The target was a catechol 2,3-dioxygenase-like lactoylglutathione lyase family enzyme from Bacillaceae.

Target sequence: MQVSVISVGVHDMDQALSFYSEKLGIEVGSKKYYPEIVELKSSVPIILFAVDRKTEIEYEKDSYVAVGLNVESANDTIKDLKAKGVDLIFEEPVPFPLGMMTAAKDPSGNVVEFLEFNN

Starting binder sequence: SSRAIARSAIGALRRLARSMPSVTPTPDGRERVRRFLADSRERILANAETFTIDDFLDALNEFFQLKRRIKAEQ

Predicted complex (target, then binder):
């Protein structure tokens, strides 16, 4: 079995597009059913769909799935995202077994991870 | 693959229906959502060999259309 689609619930589509497209630079695919549904283009399609309320996730305490995005530099990503007003979970790079990372919440409270892999 | 996309659409419809309790405030609304999910699953599986991302988006939009119809009747 393979991952073929990632679906993310968002409480406000315009805030979500500001985060994923404008601030993170992810290419928008189909907007055919905007504002209820938007496709983001990635190695696997990310489908944003409208939901009634935000989620409340306590990092490292709650069970959740997070989208992990490859970055060249966790430190540079932190600087860029701070300047853009992103809600960072870690304001400094954090080590993980394969490199350095940071994480943020999208405007709906979903966790997104930014991973700088060694090598 | 088309089959993996079709399976993901069925799962996404179930999650979407559960995340919007305002769609089903009445027994009638809950039954209509239940029938919609069953009918959608059948159609998606019947077309699984050629199911695309565009078909996935269309399937989700059908739920939003149902939501609008139920809300308009209230």

All structures here were modeled, and every statement about binding is a computed prediction rather than a measurement.

Round 1 looked at L57I, and the predicted call was essentially no change in binding. In helix 3 of the binder, L57 lay against target Y33 and I47. Isoleucine, equally large and hydrophobic but branched closer to the backbone, kept those partners and also reached target I37. Elsewhere, binder I53 picked up target V5 while binder S8 lost it. The small rearrangements may have canceled out. The starting design remained the template, the design on which each mutation was made and against which it was judged.

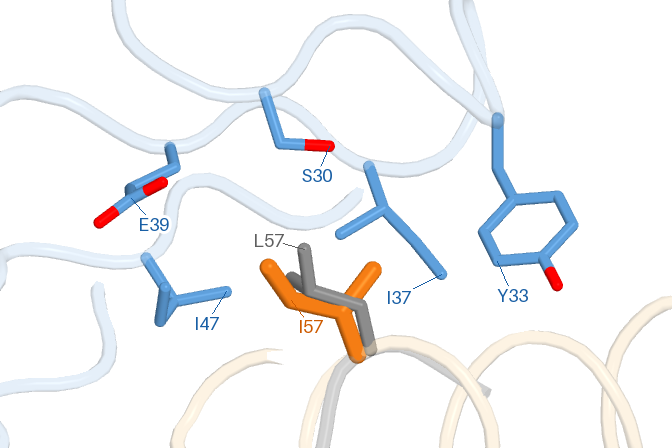
L57I beside target Y33, I37 and I47, with the old side chain in gray, the new one in orange and target residues in blue. Here and below, any dashes link polar atoms that lie close in one sampled model; a bond that most other predictions lack is treated as absent in the text.

In round 2, variant F64I showed a large loss in predicted affinity. The ring of binder F64, further along helix 3, had rested against target E36, I37 and A50. With isoleucine there, the binder could not be placed reliably on the target. Isoleucine is hydrophobic too, so the site probably needed the reach and flat face of the ring as well. The template was unchanged.

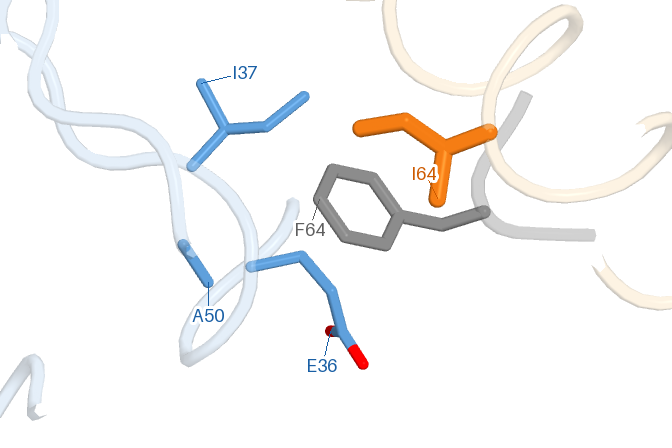
F64I with target E36, I37 and A50.

Round 3 swapped in S19V+S22K+D58L, and the model gave a much weaker binder. Binder S19 in helix 1 had touched target V51, and S22 in the following loop had hydrogen-bonded to target D52. Binder D58 in helix 3 had formed a salt bridge with target K32 and both lay against and hydrogen-bonded to target Y33. Leucine can make neither polar interaction, which may have mattered. However, the variant had no dependable bound structure, and the loss could not be assigned to one mutation. None was kept.

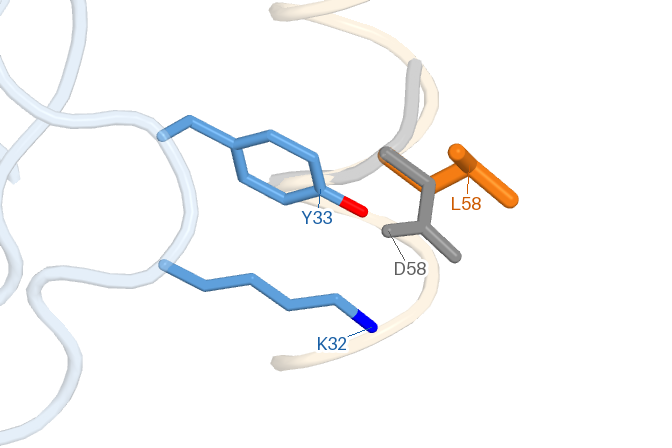
D58L with target K32 and Y33.

All told, the D58P variant of round 4 was predicted to bind far more weakly. Like leucine, proline removed the carboxylate that had engaged target K32 and Y33. It also lacks a backbone NH and tends to disrupt helices. No convincing complex emerged, and lost polar bonds, a distorted helix 3 or both could have been responsible. The template kept D58.

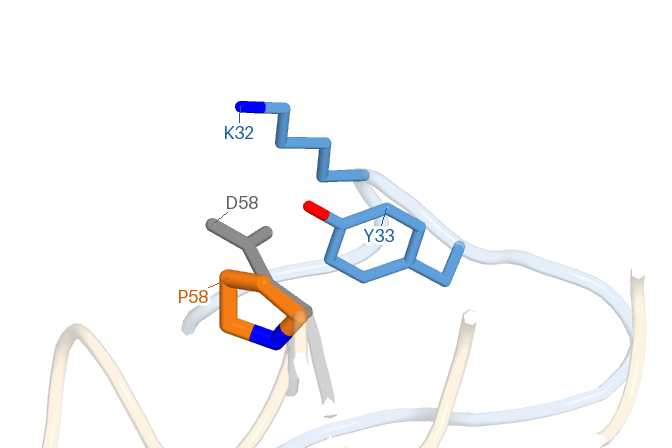
D58P with target K32 and Y33.

With N61Q in place in round 5, the binder was expected to bind worse. Binder N61, about a helical turn beyond D58, had sat against target Y33. Glutamine offers the same amide on a side chain one carbon longer, yet its binding mode was left uncertain. The shorter residue may simply have fitted better beside the ring. N61 stayed.

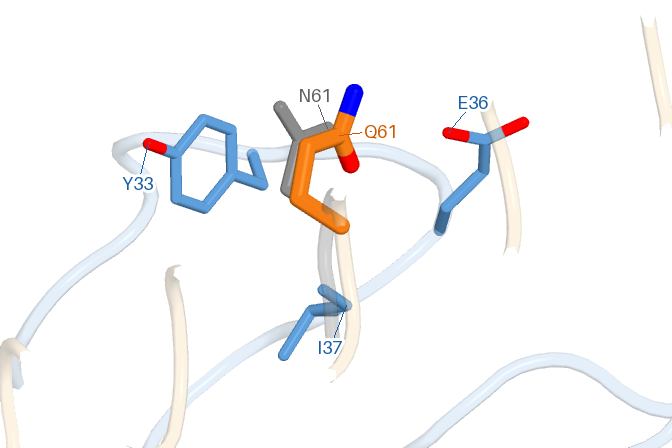
N61Q with target Y33, E36 and I37.

Round 6 examined I5L+M20N+E49A, and the prediction was greatly enhanced binding. In the loop after helix 1, binder M20 had leaned on target V51 and D52. N20 gave up V51, stayed against D52 and formed a hydrogen bond to the backbone of target A50. A short amide is well suited to an exposed backbone group at the edge of a strand. Nearby, binder S19 gained a backbone-to-backbone hydrogen bond with target D52, and binder P21 settled against the same residue.

In helix 1, binder L5 kept the contact that I5 had made with target V5 and added target S4. Binder R15 reached target S7, while binder S8 lost target V5. Binder loop position 49 had no persistent target contact as either glutamate or alanine. The new bonds around the loop offered a plausible explanation, although this round alone could not divide the credit. All three mutations entered the template.

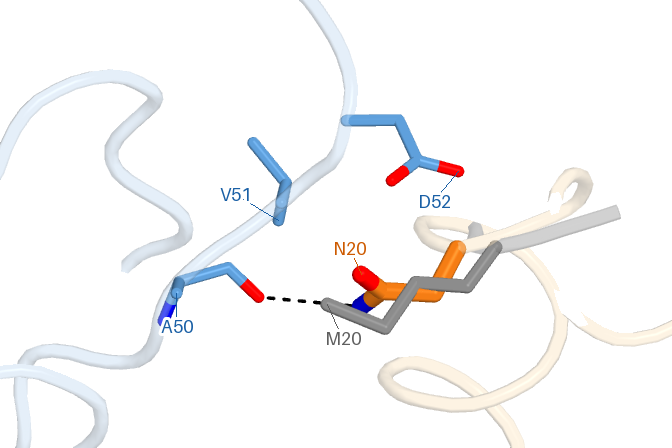
M20N with target A50, V51 and D52.

In round 7, variant N20M suffered a large loss in computed affinity. It restored the original methionine while retaining binder L5 and A49, and the model no longer settled on a bound arrangement. Methionine cannot reproduce the amide's hydrogen bond to the backbone of target A50, which probably helped anchor the loop. The reversal showed that the template depended on N20, though not that N20 would have been enough without the other two mutations. Asparagine was retained.

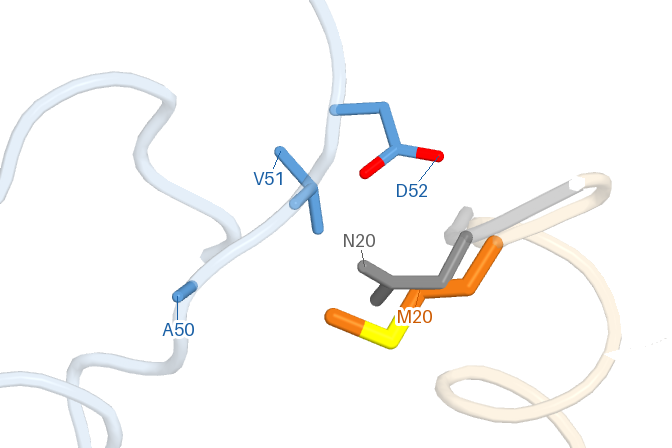
N20M with target A50, V51 and D52.

Swapping in F64H in round 8 gave a far weaker binder by prediction. Histidine kept a flat aromatic ring where binder F64 had met target E36, I37 and A50, but that ring is smaller and more polar. As with isoleucine, no reliable complex was found. Together, the two results suggested that the site wanted both ring shape and hydrophobic bulk. F64 remained.

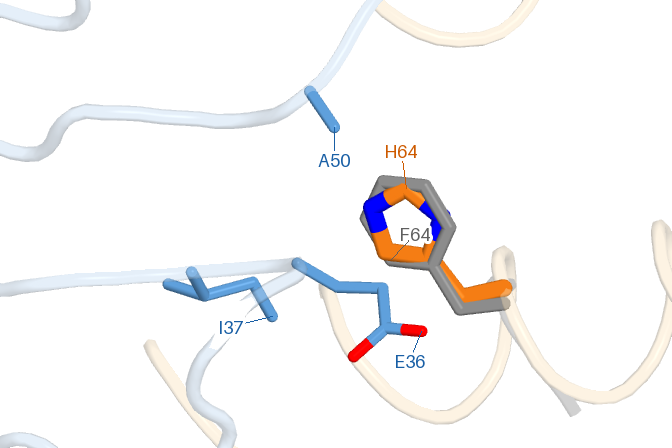
F64H with target E36, I37 and A50.

Overall, the N20K+L57V+R68K variant of round 9 bound much more weakly in the model. Lysine replaced the binder amide that had bonded to the backbone of target A50. Valine shortened the binder side chain lying against target Y33 and I47. R68K preserved the positive charge in helix 3 but removed the guanidinium group that had paired with target E36. Losing N20 might have been enough, given round 7, but with no trustworthy placement the three effects could not be separated. The set was dropped.

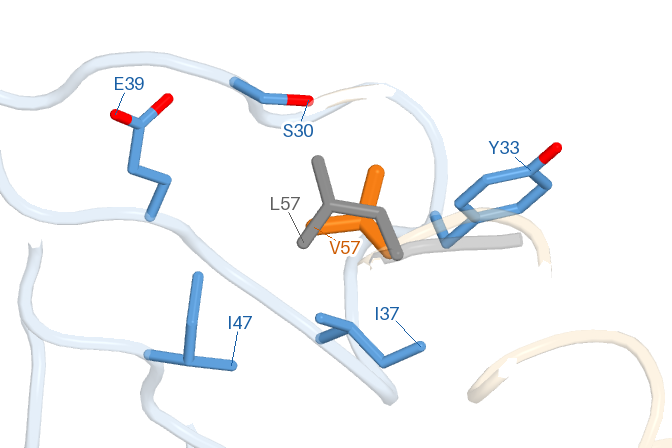
L57V with target S30, Y33, I37, E39 and I47.

With F56L in place in round 10, predicted binding was far worse. Binder F56 in helix 3 had spanned target V5 and I47. Leucine still touched V5 but no longer reached I47, and binder R15 also lost its contact with target S7. The larger ring probably filled the space between the two hydrophobic target residues and may have helped seat helix 1 as well. The template kept F56.

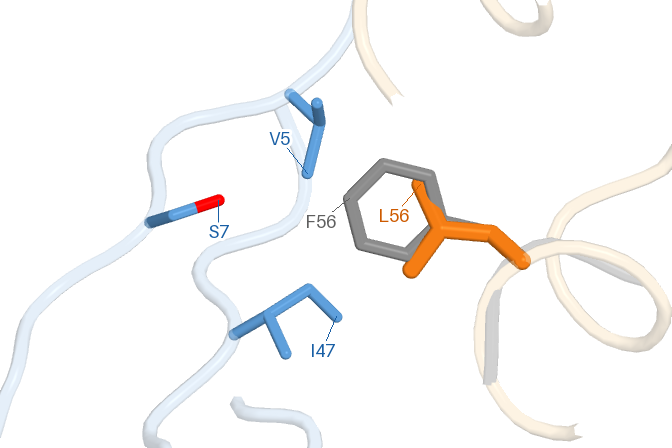
F56L with target V5, S7 and I47.

Round 11 tested K67R, and the computed call was reduced binding. Binder K67, late in helix 3, had formed a salt bridge with target D52, and arginine formed one too. The contacts therefore did not explain the decline, but preserving the charge pair was not enough to preserve the prediction. Lysine stayed.

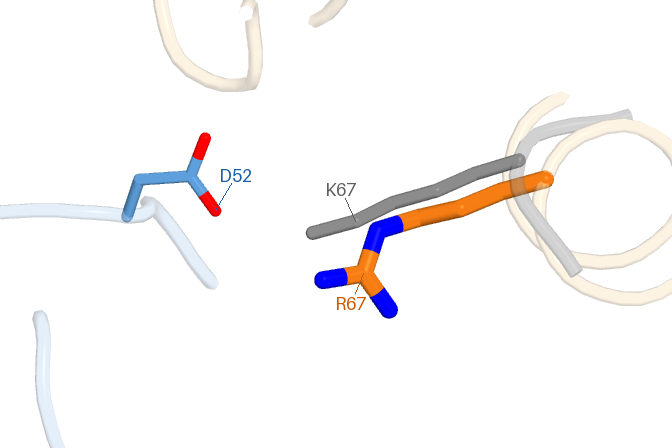
K67R with target D52.

Variant I53V+F64H+R68N, in round 12, showed a steep drop in modeled affinity. Valine trimmed binder I53, which had lain against target P45 near the start of helix 3. Asparagine removed the charge behind the salt bridge from binder R68 to target E36, and histidine again replaced the ring beside target E36, I37 and A50. The complex could not be modeled with confidence. Since F64H had caused a large loss alone, little could be learned about its companions. None was carried forward.

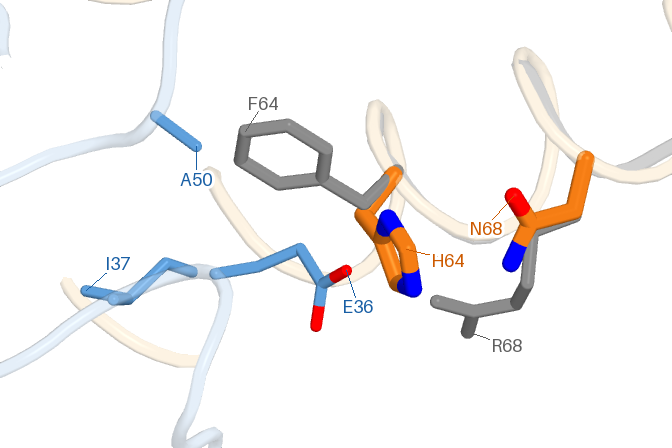
F64H+R68N with target E36, I37 and A50.

Round 13 swapped in L16Y, and the binder ended up much weaker in the prediction. Binder L16 in helix 1 had made a hydrophobic contact with target F49. Tyrosine might in principle pair with that ring, but no dependable bound structure resulted. Its extra bulk may have crowded the site, or its hydroxyl may have been buried without a partner. L16 was kept.

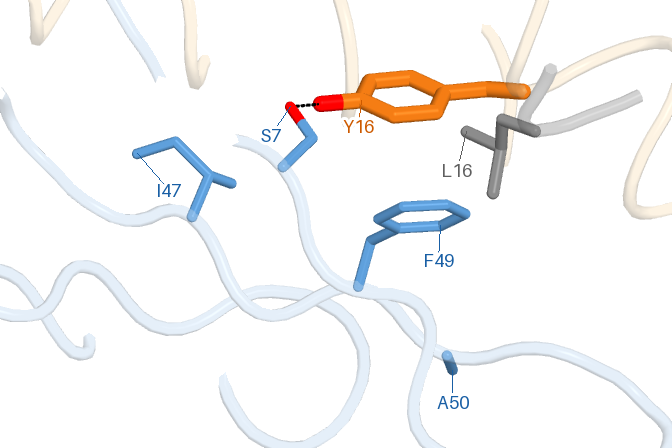
L16Y with target S7, I47, F49 and A50.

Taken as a whole, the F56H+L57Y+F64N variant of round 14 was computed to bind far more weakly. Binder F56 had covered target V5 and I47, L57 had met target Y33 and I47, and F64 had met target E36, I37 and A50. All three mutations brought polar groups onto this hydrophobic face of helix 3, with two side chains shrinking and one growing. The model found no clear placement. A disrupted hydrophobic fit was the likely cause, though no single mutation could be blamed. The template stood.

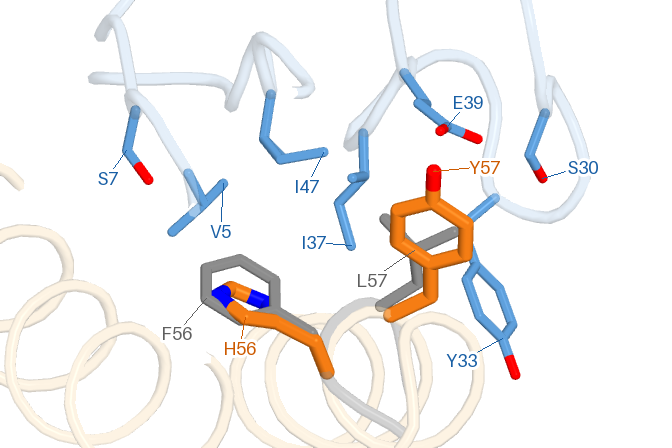
L57Y+F56H laid onto the earlier design's pose, with target V5, S7, Y33, I37 and I47.

With L57I in place in round 15, the binder was predicted to bind better. Binder I57 touched target Y33 and I47, just as leucine had, and binder I53 now reached target I47 as well. The altered branching may have let the start of helix 3 sit more snugly. The same mutation had been neutral in round 1, before I5L+M20N+E49A, so its benefit appeared to depend on the rest of the binder. L57I joined the template.

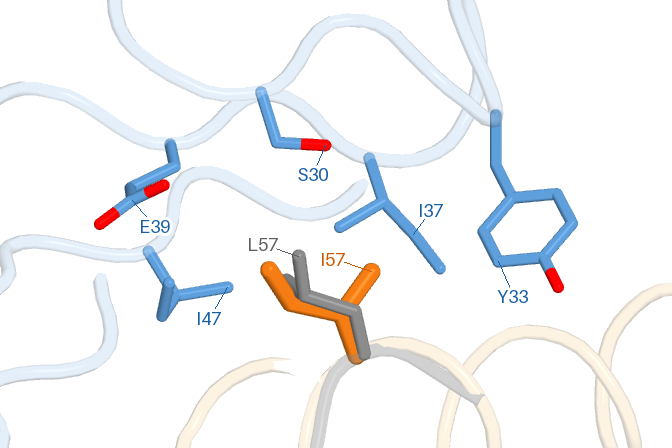
L57I with target S30, Y33, I37, E39 and I47.

Round 16 looked at I53V+L60V+N61S, and the predicted call was sharply reduced binding. Binder I53 had contacted target P45 and I47, L60 had contacted target I37, and N61 had contacted target Y33. Each replacement was smaller, and the variant could not be positioned reliably. Shortening all three probably left gaps along helix 3, but their individual costs were unknown. The mutations were discarded.

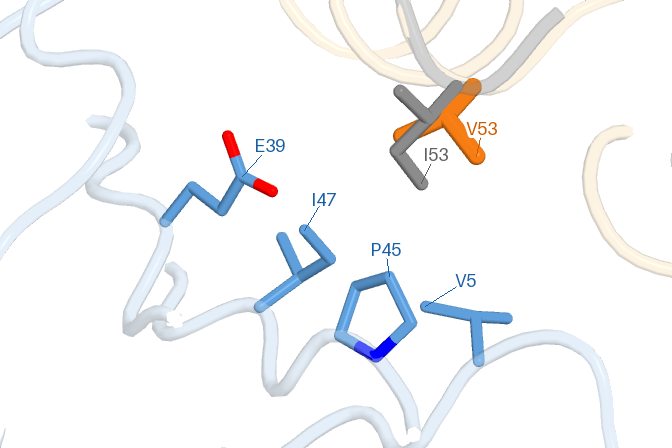
I53V with target V5, E39, P45 and I47.

The best design overall was the round 15 template, carrying I5L+M20N+E49A+L57I. It was predicted to bind far better than the starting design, and its interface was modeled with confidence.

Final binder sequence: SSRALARSAIGALRRLARSNPSVTPTPDGRERVRRFLADSRERILANAATFTIDDFIDALNEFFQLKRRIKAEQ

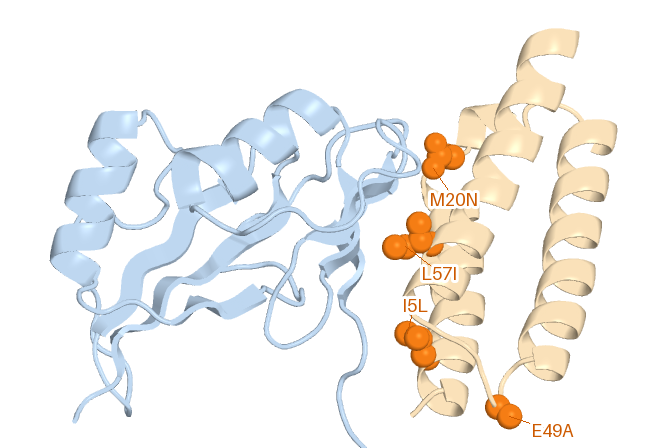
The whole final complex, with the target in pale blue, the binder in pale orange and the side chains that differ from the start as orange spheres.

The predictions favored a closely fitted hydrophobic face on binder helix 3. It needed phenylalanine at 56 over target V5 and I47, and at 64 against target E36, I37 and A50. Binder I53, I57 and L60 filled in along target P45, I47, Y33 and I37. From helix 1, binder L5 met target V5 and L16 met target F49, while R15 lay against F49 and hydrogen-bonded to the backbone of target S7.

Around that face, the models favored specific polar partners. Binder N20 bonded to the backbone of target A50, with binder S19, P21 and S22 gathered around target D52. Binder D58 engaged target K32 and Y33, N61 rested on Y33, and K67 and R68 paired with target D52 and E36, although R68 was never changed alone. The predictions argued against smaller or more polar replacements for either phenylalanine, tyrosine at 16, proline at 58 and giving up asparagine at 20. Even the conservative N61Q and K67R lowered predicted binding, so side-chain length and shape appeared to matter alongside charge and polarity.